An aspartate on a helix of the target, a stress-response A/B barrel domain-containing protein from the unclassified Parcubacteria group, placed a negative charge directly beside a leucine in the site covered by a nanobody. In the starting design, the nanobody's CDR2 met that aspartate and its polar neighbors, while CDR3 reached from the leucine to a second helix and the loop before it. CDR1 and the framework also touched the target.

Target sequence: MIIHVALFKWRSEAAPATIEKLINDIRGLKNKIPQIVDIYVGENFSKWAKEYTHAVVVTTRSREDLDAYRAHSDHKPIADLCDSLEADSIGFDFES

Starting nanobody sequence: EVQLVESGGGLVQAGGSLRLSCVASGISIDLMTLAWYRQPPGNERDWVATIWEEKKTYADSVKGRFTVSRDNAKNTLYLQMNSLEPEDTATYYCWDILRNIWGQGTLVTVSS

The two are predicted to dock like this:
Amino acid sequence: MIIHVALFKWRSEAAPATIEKLINDIRGLKNKIPQIVDIYVGENFSKWAKEYTHAVVVTTRSREDLDAYRAHSDHKPIADLCDSLEADSIGFDFES
Amino acid sequence: EVQLVESGGGLVQAGGSLRLSCVASGISIDLMTLAWYRQPPGNERDWVATIWEEKKTYADSVKGRFTVSRDNAKNTLYLQMNSLEPEDTATYYCWDILRNIWGQGTLVTVSS
């Protein structure tokens, strides 16, 4: 099982409603990208995350399926939203 | 105060071209992250293109046919649409991603 993790710190000028739309769009990818086994996205409630407020976790069966997820046409607008809204992000991929 | 107004839609024959405009007011367009979306009749809004700084990205269905650009002097975002197909029929919206501001849309109808 491949575990893809992304942590996000948003730009201070990003509207909360835009962040909410992004989060909902990410959740919707489950129904659009067959290579996704599970997808989780949520707001941090821990005080140890510094300024990173949201996490996305995607699981796939293989690295090939993770590559297919990243290349998928429905993923492209999500990546653009993330890039334009983030002040910083951390990506972390591992096998479990 | 910040507003986006789309224009340039209309009826066009398949294979034809249109240029859509999105005029911004209340803020300088060179500081915006902007996208074009479209809503075909009876469907949800679909992503078309994004422009951020000098980066431009396109949906696979329009790549090579559509070009996004901006004119800072006119505070206007453009969508040049070439080789139009009936499947391009939709209401086209521009979106200020950071502020979550949408225009009211402009209708494009492509006839066969």

All structures and effects on binding described here were computed with a model, and none was measured. Each variant was compared with the current lead, meaning the best design up to that point.

## Variant 1: L98F

L98F enlarged a CDR3 leucine that lay against target R11, E13 and A14 and shared a backbone-to-backbone hydrogen bond with A15. The edit was predicted to weaken binding. The variant could not be placed reliably on the target, so its contacts were unknown, but a rigid aromatic ring may have fitted this target loop less well than leucine.

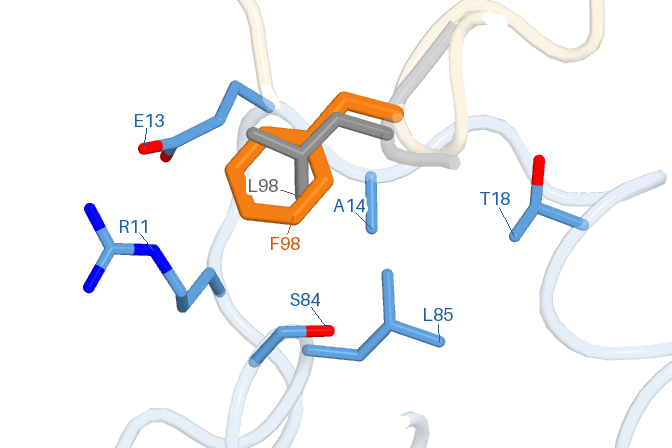
L98F is shown near target R11, E13, A14 and L85, with the old side chain in gray, the new one in orange and target residues in blue. Dashes in these pictures mark polar contacts in a single prediction; the description keeps to bonds found in a majority of the models.

## Variant 2: T50F

In CDR2, T50F replaced a threonine that only grazed target D80. Predicted binding was essentially unchanged, and the edit was not kept. The phenylalanine rested against target D80 and S84, and binder K55 gained a salt bridge with D80. Added contacts need not bring a net benefit, perhaps because covering a carboxylate with a nonpolar ring has its own cost.

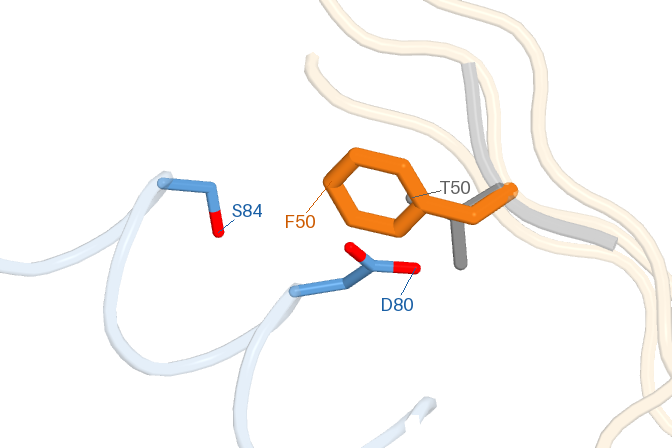
T50F is shown with target D80 and S84.

## Variant 3: W95E

W95E put a glutamate in place of the CDR3 tryptophan that contacted target T18, K21 and L81. This was computed to be unfavorable, and no dependable bound arrangement emerged. Although glutamate could in principle pair with K21, it probably could not replace the broad ring as a cover for L81 and the lysine's hydrocarbon stem.

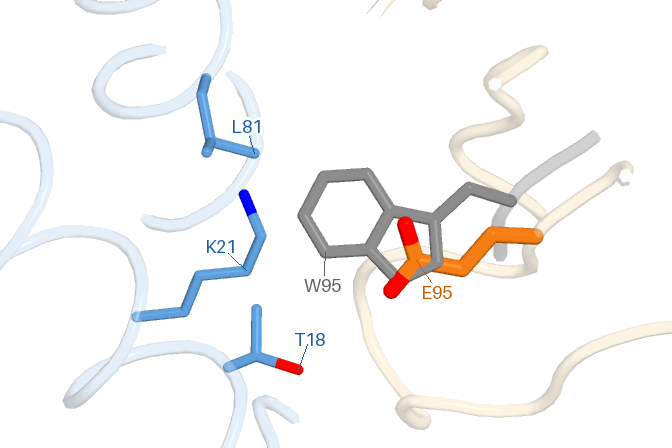
W95E is shown with target T18, K21 and L81.

## Variant 4: D30E

D30E lengthened an acidic CDR1 residue that had no consistent contact with the target. The computed effect was neutral, so the starting design remained the current lead. The glutamate likewise found no steady partner, as fits a position outside the interface. Elsewhere, binder N100 lost its contact with target A17.

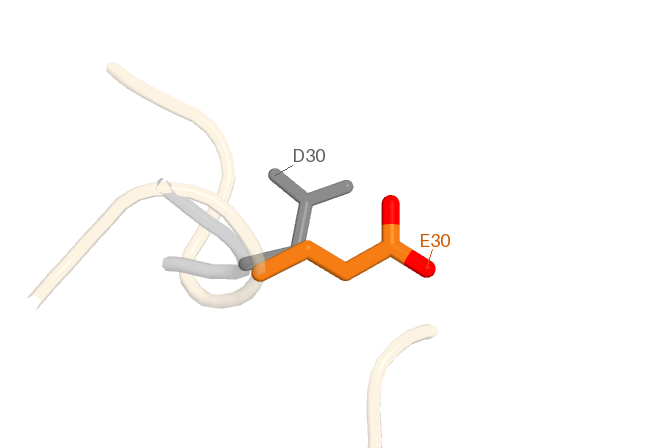
D30E is shown with no target residue close enough to be drawn.

## Variant 5: T57I

T57I changed the CDR2 threonine that sat against target D80 and hydrogen-bonded to it. The result was a predicted loss, with the binder's placement left uncertain. Isoleucine keeps threonine's branched shape but has no hydroxyl, so the carboxylate of D80 probably lost a polar partner and faced extra hydrocarbon.

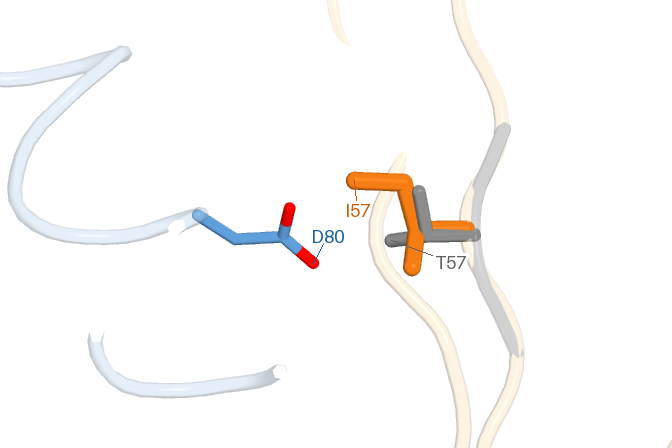
T57I is laid onto the earlier design's pose beside target D80.

## Variant 6: N100S

N100S shortened a CDR3 asparagine that leaned on target A17. The edit was predicted to improve binding, and this variant became the current lead. The serine only brushed target A15, A17 and T18, and binder L98 lost its contact with A14. These contacts did not explain the gain, although a smaller residue may have let CDR3 settle more easily.

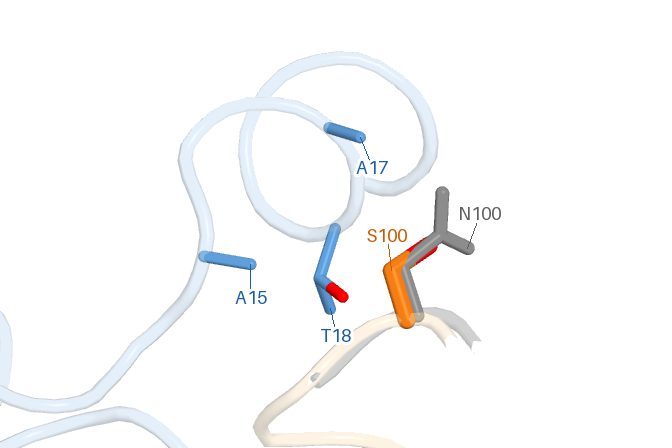
N100S is shown with target A15, A17 and T18.

## Variant 7: T33D

In CDR1, T33D introduced an aspartate where threonine had touched target S84. It was computed to be favorable and was carried forward with N100S. The aspartate stayed against S84 and added a hydrogen bond to it. A carboxylate is a good acceptor for a serine hydroxyl, which plausibly accounted for the improvement.

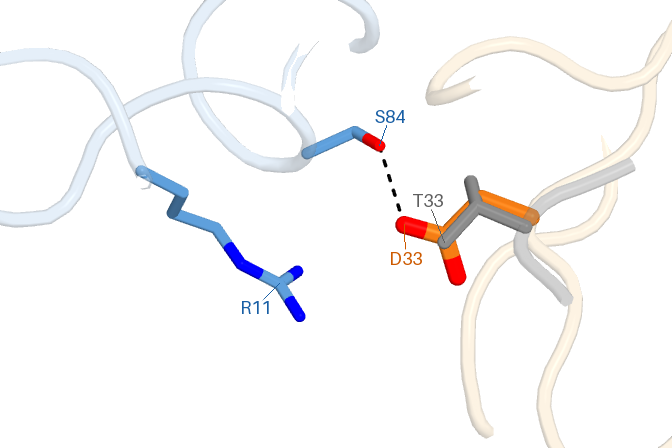
T33D is shown with target R11 and S84.

## Variant 8: I97A

I97A trimmed a CDR3 isoleucine that nestled against target L81 and L85 while its backbone hydrogen-bonded to T18. The edit was predicted to impair binding. Alanine kept the backbone bond but reached neither leucine, and a new salt bridge between binder K55 and target D80 did not compensate. Lost hydrophobic packing was the likely cause.

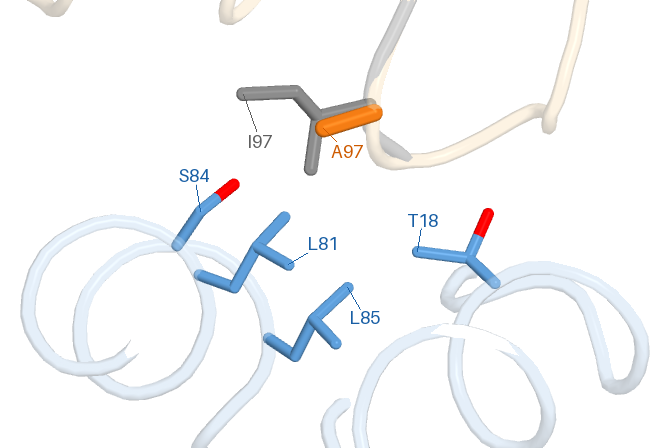
I97A is shown with target T18, L81, S84 and L85.

## Variant 9: W52E

W52E exchanged the CDR2 tryptophan lying against target D83 for a glutamate. A large predicted loss followed, and the complex could not be modelled with confidence. The edit removed an aromatic surface and probably brought a negative charge close to target D80 and D83. Either change could have done the damage.

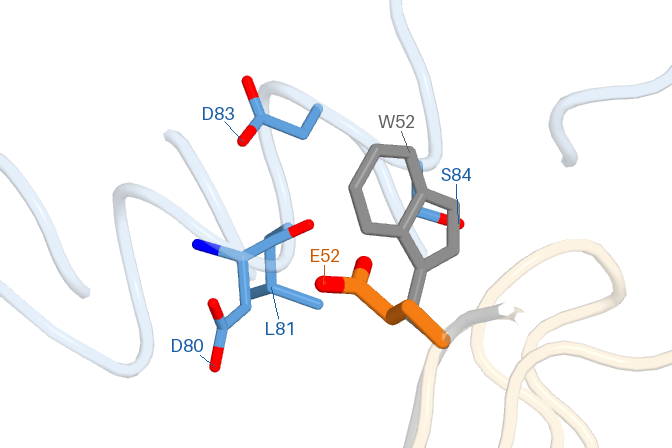
W52E is laid onto the earlier design's pose with target D80, L81, D83 and S84.

## Variant 10: T57A

T57A removed the hydroxyl and methyl groups from the binder threonine that touched and hydrogen-bonded to target D80. It was computed to be strongly unfavorable and gave no trustworthy pose. Since both the larger isoleucine and the smaller alanine fared badly, the missing hydroxyl was a likelier explanation than size.

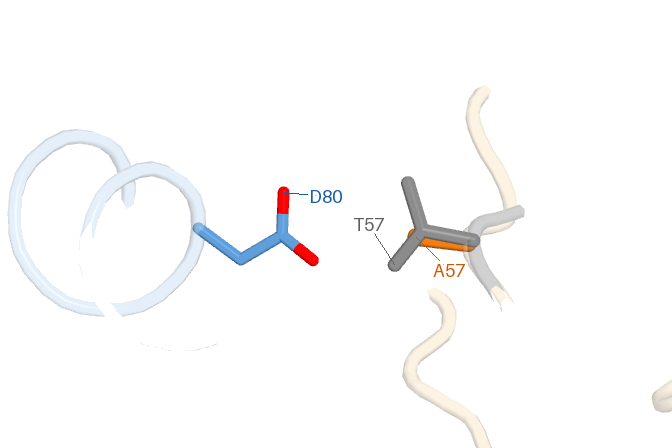
T57A is overlaid on the earlier design's pose next to target D80.

## Variant 11: T50D

T50D placed an aspartate at binder T50, which in the current lead now pressed against target D80 and formed a hydrogen bond with it. The edit was predicted to weaken binding greatly. No reliable structure of the complex resulted, but repulsion between two neighboring carboxylates was a reasonable inference.

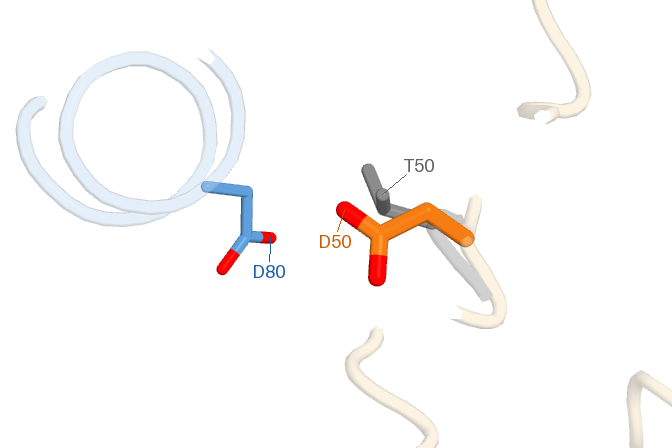
T50D is laid onto the earlier design's pose beside target D80.

## Variant 12: T50P

T50P substituted proline for the same threonine, with its packing and hydrogen bond to target D80. This brought a large predicted loss and left the binding geometry unresolved. Proline offers no hydrogen-bond donor and restricts the backbone, so it may have both deprived D80 of a partner and distorted the strand leading into the CDR2 loop.

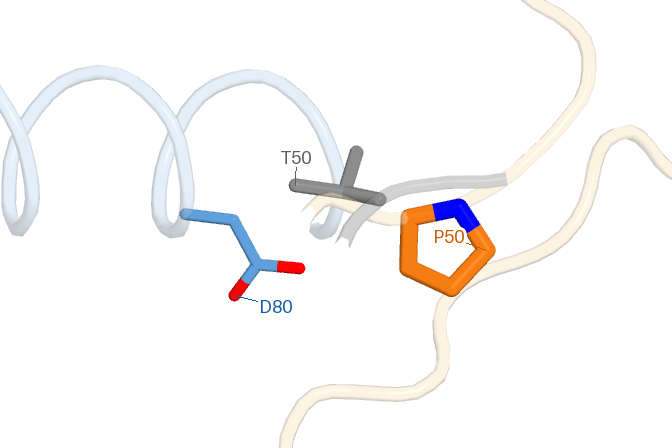
T50P is shown with target D80.

## Variant 13: W95I

W95I put a smaller hydrophobic residue where the binder's tryptophan spanned target T18, K21 and L81. It was predicted to impair binding severely, and the variant had no well-defined position on the target. Together with W95E, this suggested that nonpolar character alone was insufficient and that the ring's reach and flat face mattered.

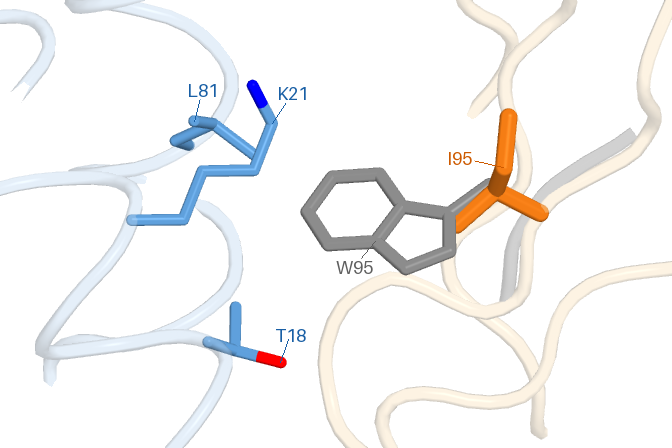
W95I is overlaid on the earlier design's pose with target T18, K21 and L81.

## Variant 14: L98K

L98K brought a positive charge to the CDR3 position where leucine contacted target R11, E13, A14 and L85 and made a main-chain hydrogen bond with A15. The edit was computed to be highly unfavorable, with no credible pose to inspect. Lysine might have paired with E13, but it would also have been near R11. Considering L98F as well, the spot seemed to suit leucine's compact, nonpolar shape.

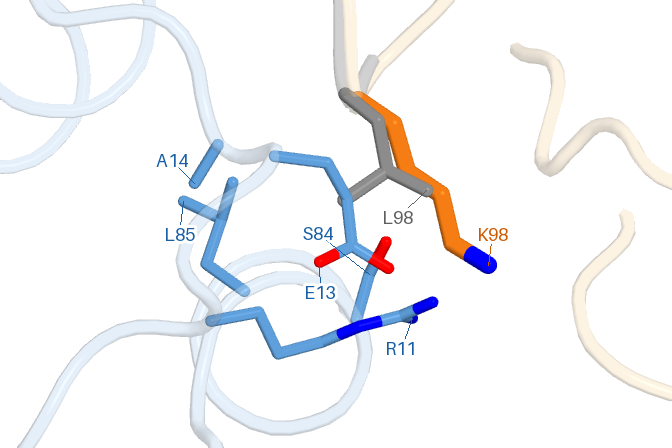
L98K is laid onto the earlier design's pose with target R11, E13, A14 and L85.

## Variant 15: R99Y

R99Y replaced a CDR3 arginine that made only glancing contact with target A15 and T18. The outcome was a large predicted loss. The tyrosine was similarly peripheral, skimming target E13, A15 and T18, so the contacts did not explain the result. An effect on the loop's shape or charge was possible.

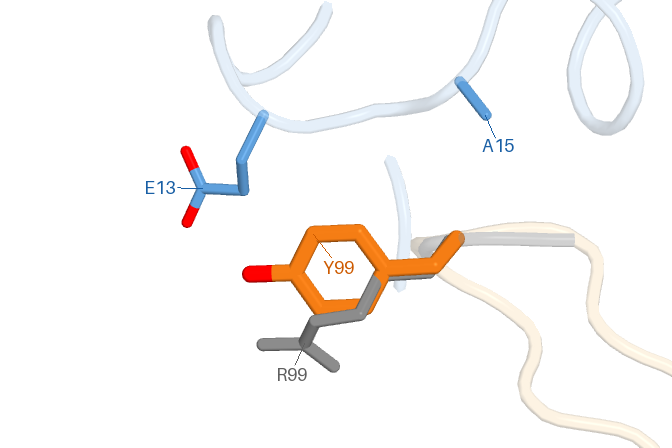
R99Y is shown with target E13 and A15.

## Variant 16: T50V

T50V swapped the hydroxyl for a methyl group on the binder threonine that contacted and hydrogen-bonded to target D80. It was predicted to weaken binding sharply, and the bound pose became uncertain. Valine nearly matches threonine in shape, which pointed to the lost hydrogen bond. T50F had been tolerated without a hydroxyl, but in an earlier design that lacked this bond, and its ring had made contacts of its own.

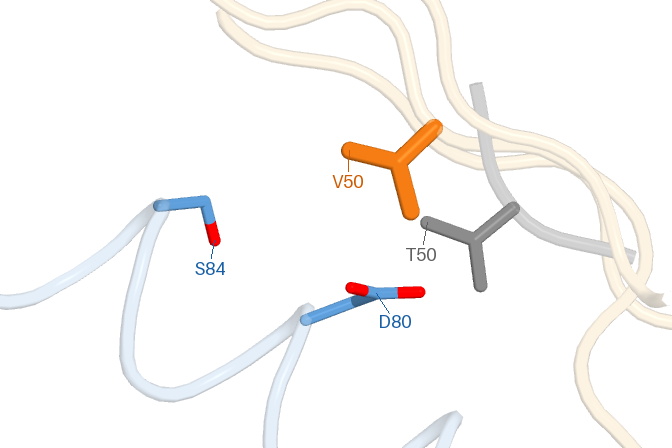
T50V is shown with target D80 and S84.

## Variant 17: S100T

S100T added a methyl group to the CDR3 serine, which in the current lead lay against target A17 and T18 and made a backbone hydrogen bond to T18. The edit was computed to be strongly unfavorable, and no convincing complex was obtained. Because the larger asparagine had been accommodated earlier, branching next to the backbone was a more plausible problem than bulk alone.

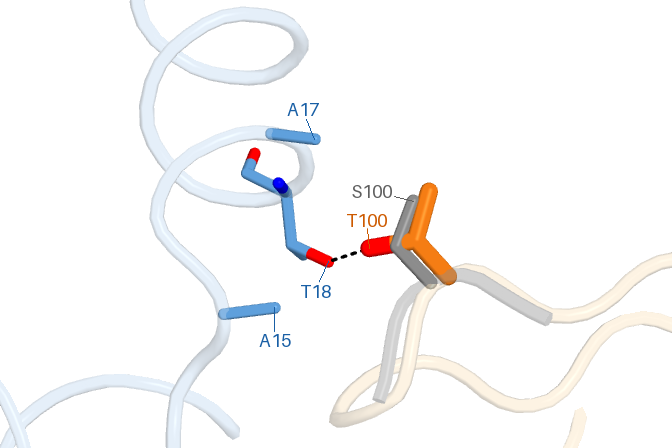
S100T is shown with target A15, A17 and T18.

## Variant 18: E53K

E53K reversed the charge of a CDR2 glutamate that had no persistent target contact. The edit was predicted to strengthen binding and joined T33D and N100S in the current lead. The lysine made no steady contact in this variant either, so direct interactions did not account for the gain. A positive charge may have been better suited to the neighborhood of target D80 and D83, since electrostatic forces act at a distance.

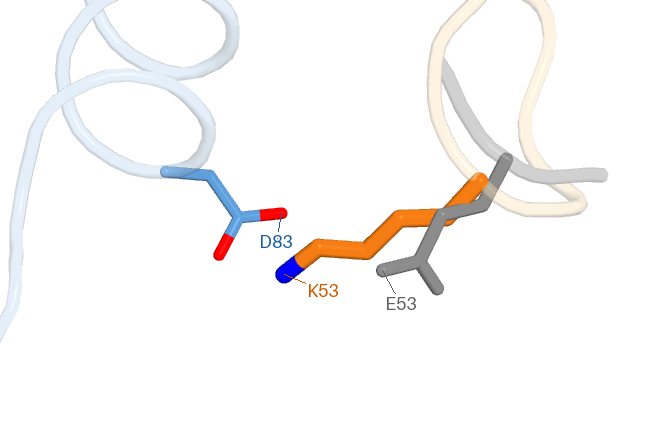
E53K is shown with target D83.

## Variant 19: W52Y

W52Y put tyrosine in place of the CDR2 tryptophan, which by now rested on target D80 and D83 and hydrogen-bonded to D83. This gave a predicted gain, and the edit was kept. Tyrosine lay against both aspartates and hydrogen-bonded to each, while binder D60 gained a contact with target S73. Unlike the glutamate tried here, it retained an aromatic face and a donor group, and that donor was probably better placed than tryptophan's.

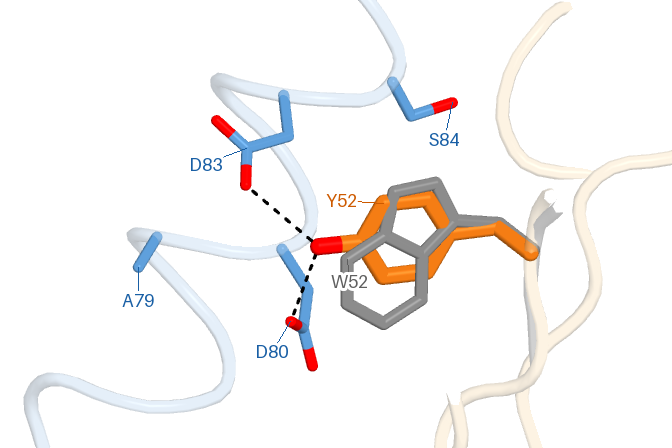
W52Y is shown with target A79, D80, D83 and S84.

## The final design and the target's preferences

The best design overall carried T33D/W52Y/E53K/N100S. It showed a large predicted gain over the start, and its interface was modelled with confidence.

Final nanobody sequence: EVQLVESGGGLVQAGGSLRLSCVASGISIDLMDLAWYRQPPGNERDWVATIYKEKKTYADSVKGRFTVSRDNAKNTLYLQMNSLEPEDTATYYCWDILRSIWGQGTLVTVSS

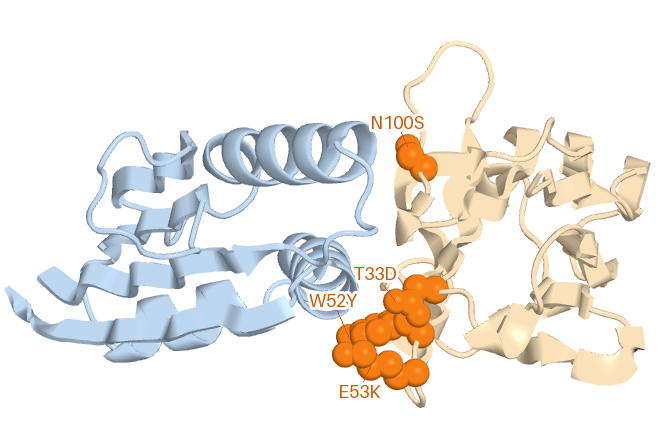
The whole final complex is shown with the target in pale blue, the binder in pale orange and the side chains that differ from the start as orange spheres.

Along the target's D80, D83 and S84, the predictions favored well-placed hydrogen-bonding groups. Binder T50, Y52 and T57 all offered hydroxyls around D80, with Y52 also reaching D83, and binder D33 paired with S84. Positive charge appeared to suit this edge: in the final model, binder K53 hydrogen-bonded to the backbone of target D83, and binder K55 formed a salt bridge with its side chain.

Around target L81 and L85, the predictions favored closely fitted hydrophobic residues in CDR3: tryptophan at 95, isoleucine at 97 and leucine at 98, supported by backbone hydrogen bonds to target T18 and A15. They also preferred arginine to tyrosine at binder position 99, and a small, unbranched serine at 100. In the framework, Y37 met target K21, W47 covered target K76 and P77, and D60 formed a salt bridge with K76, which also had the like charge of binder K63 nearby. No edit tested those framework positions.

The predictions argued against acidic residues at binder positions 50 and 52, valine or proline at 50, and removing the hydroxyl at 57. In CDR3, they disfavored shrinking 95 or 97, placing a ring or a positive charge at 98, and branching near the backbone at 100.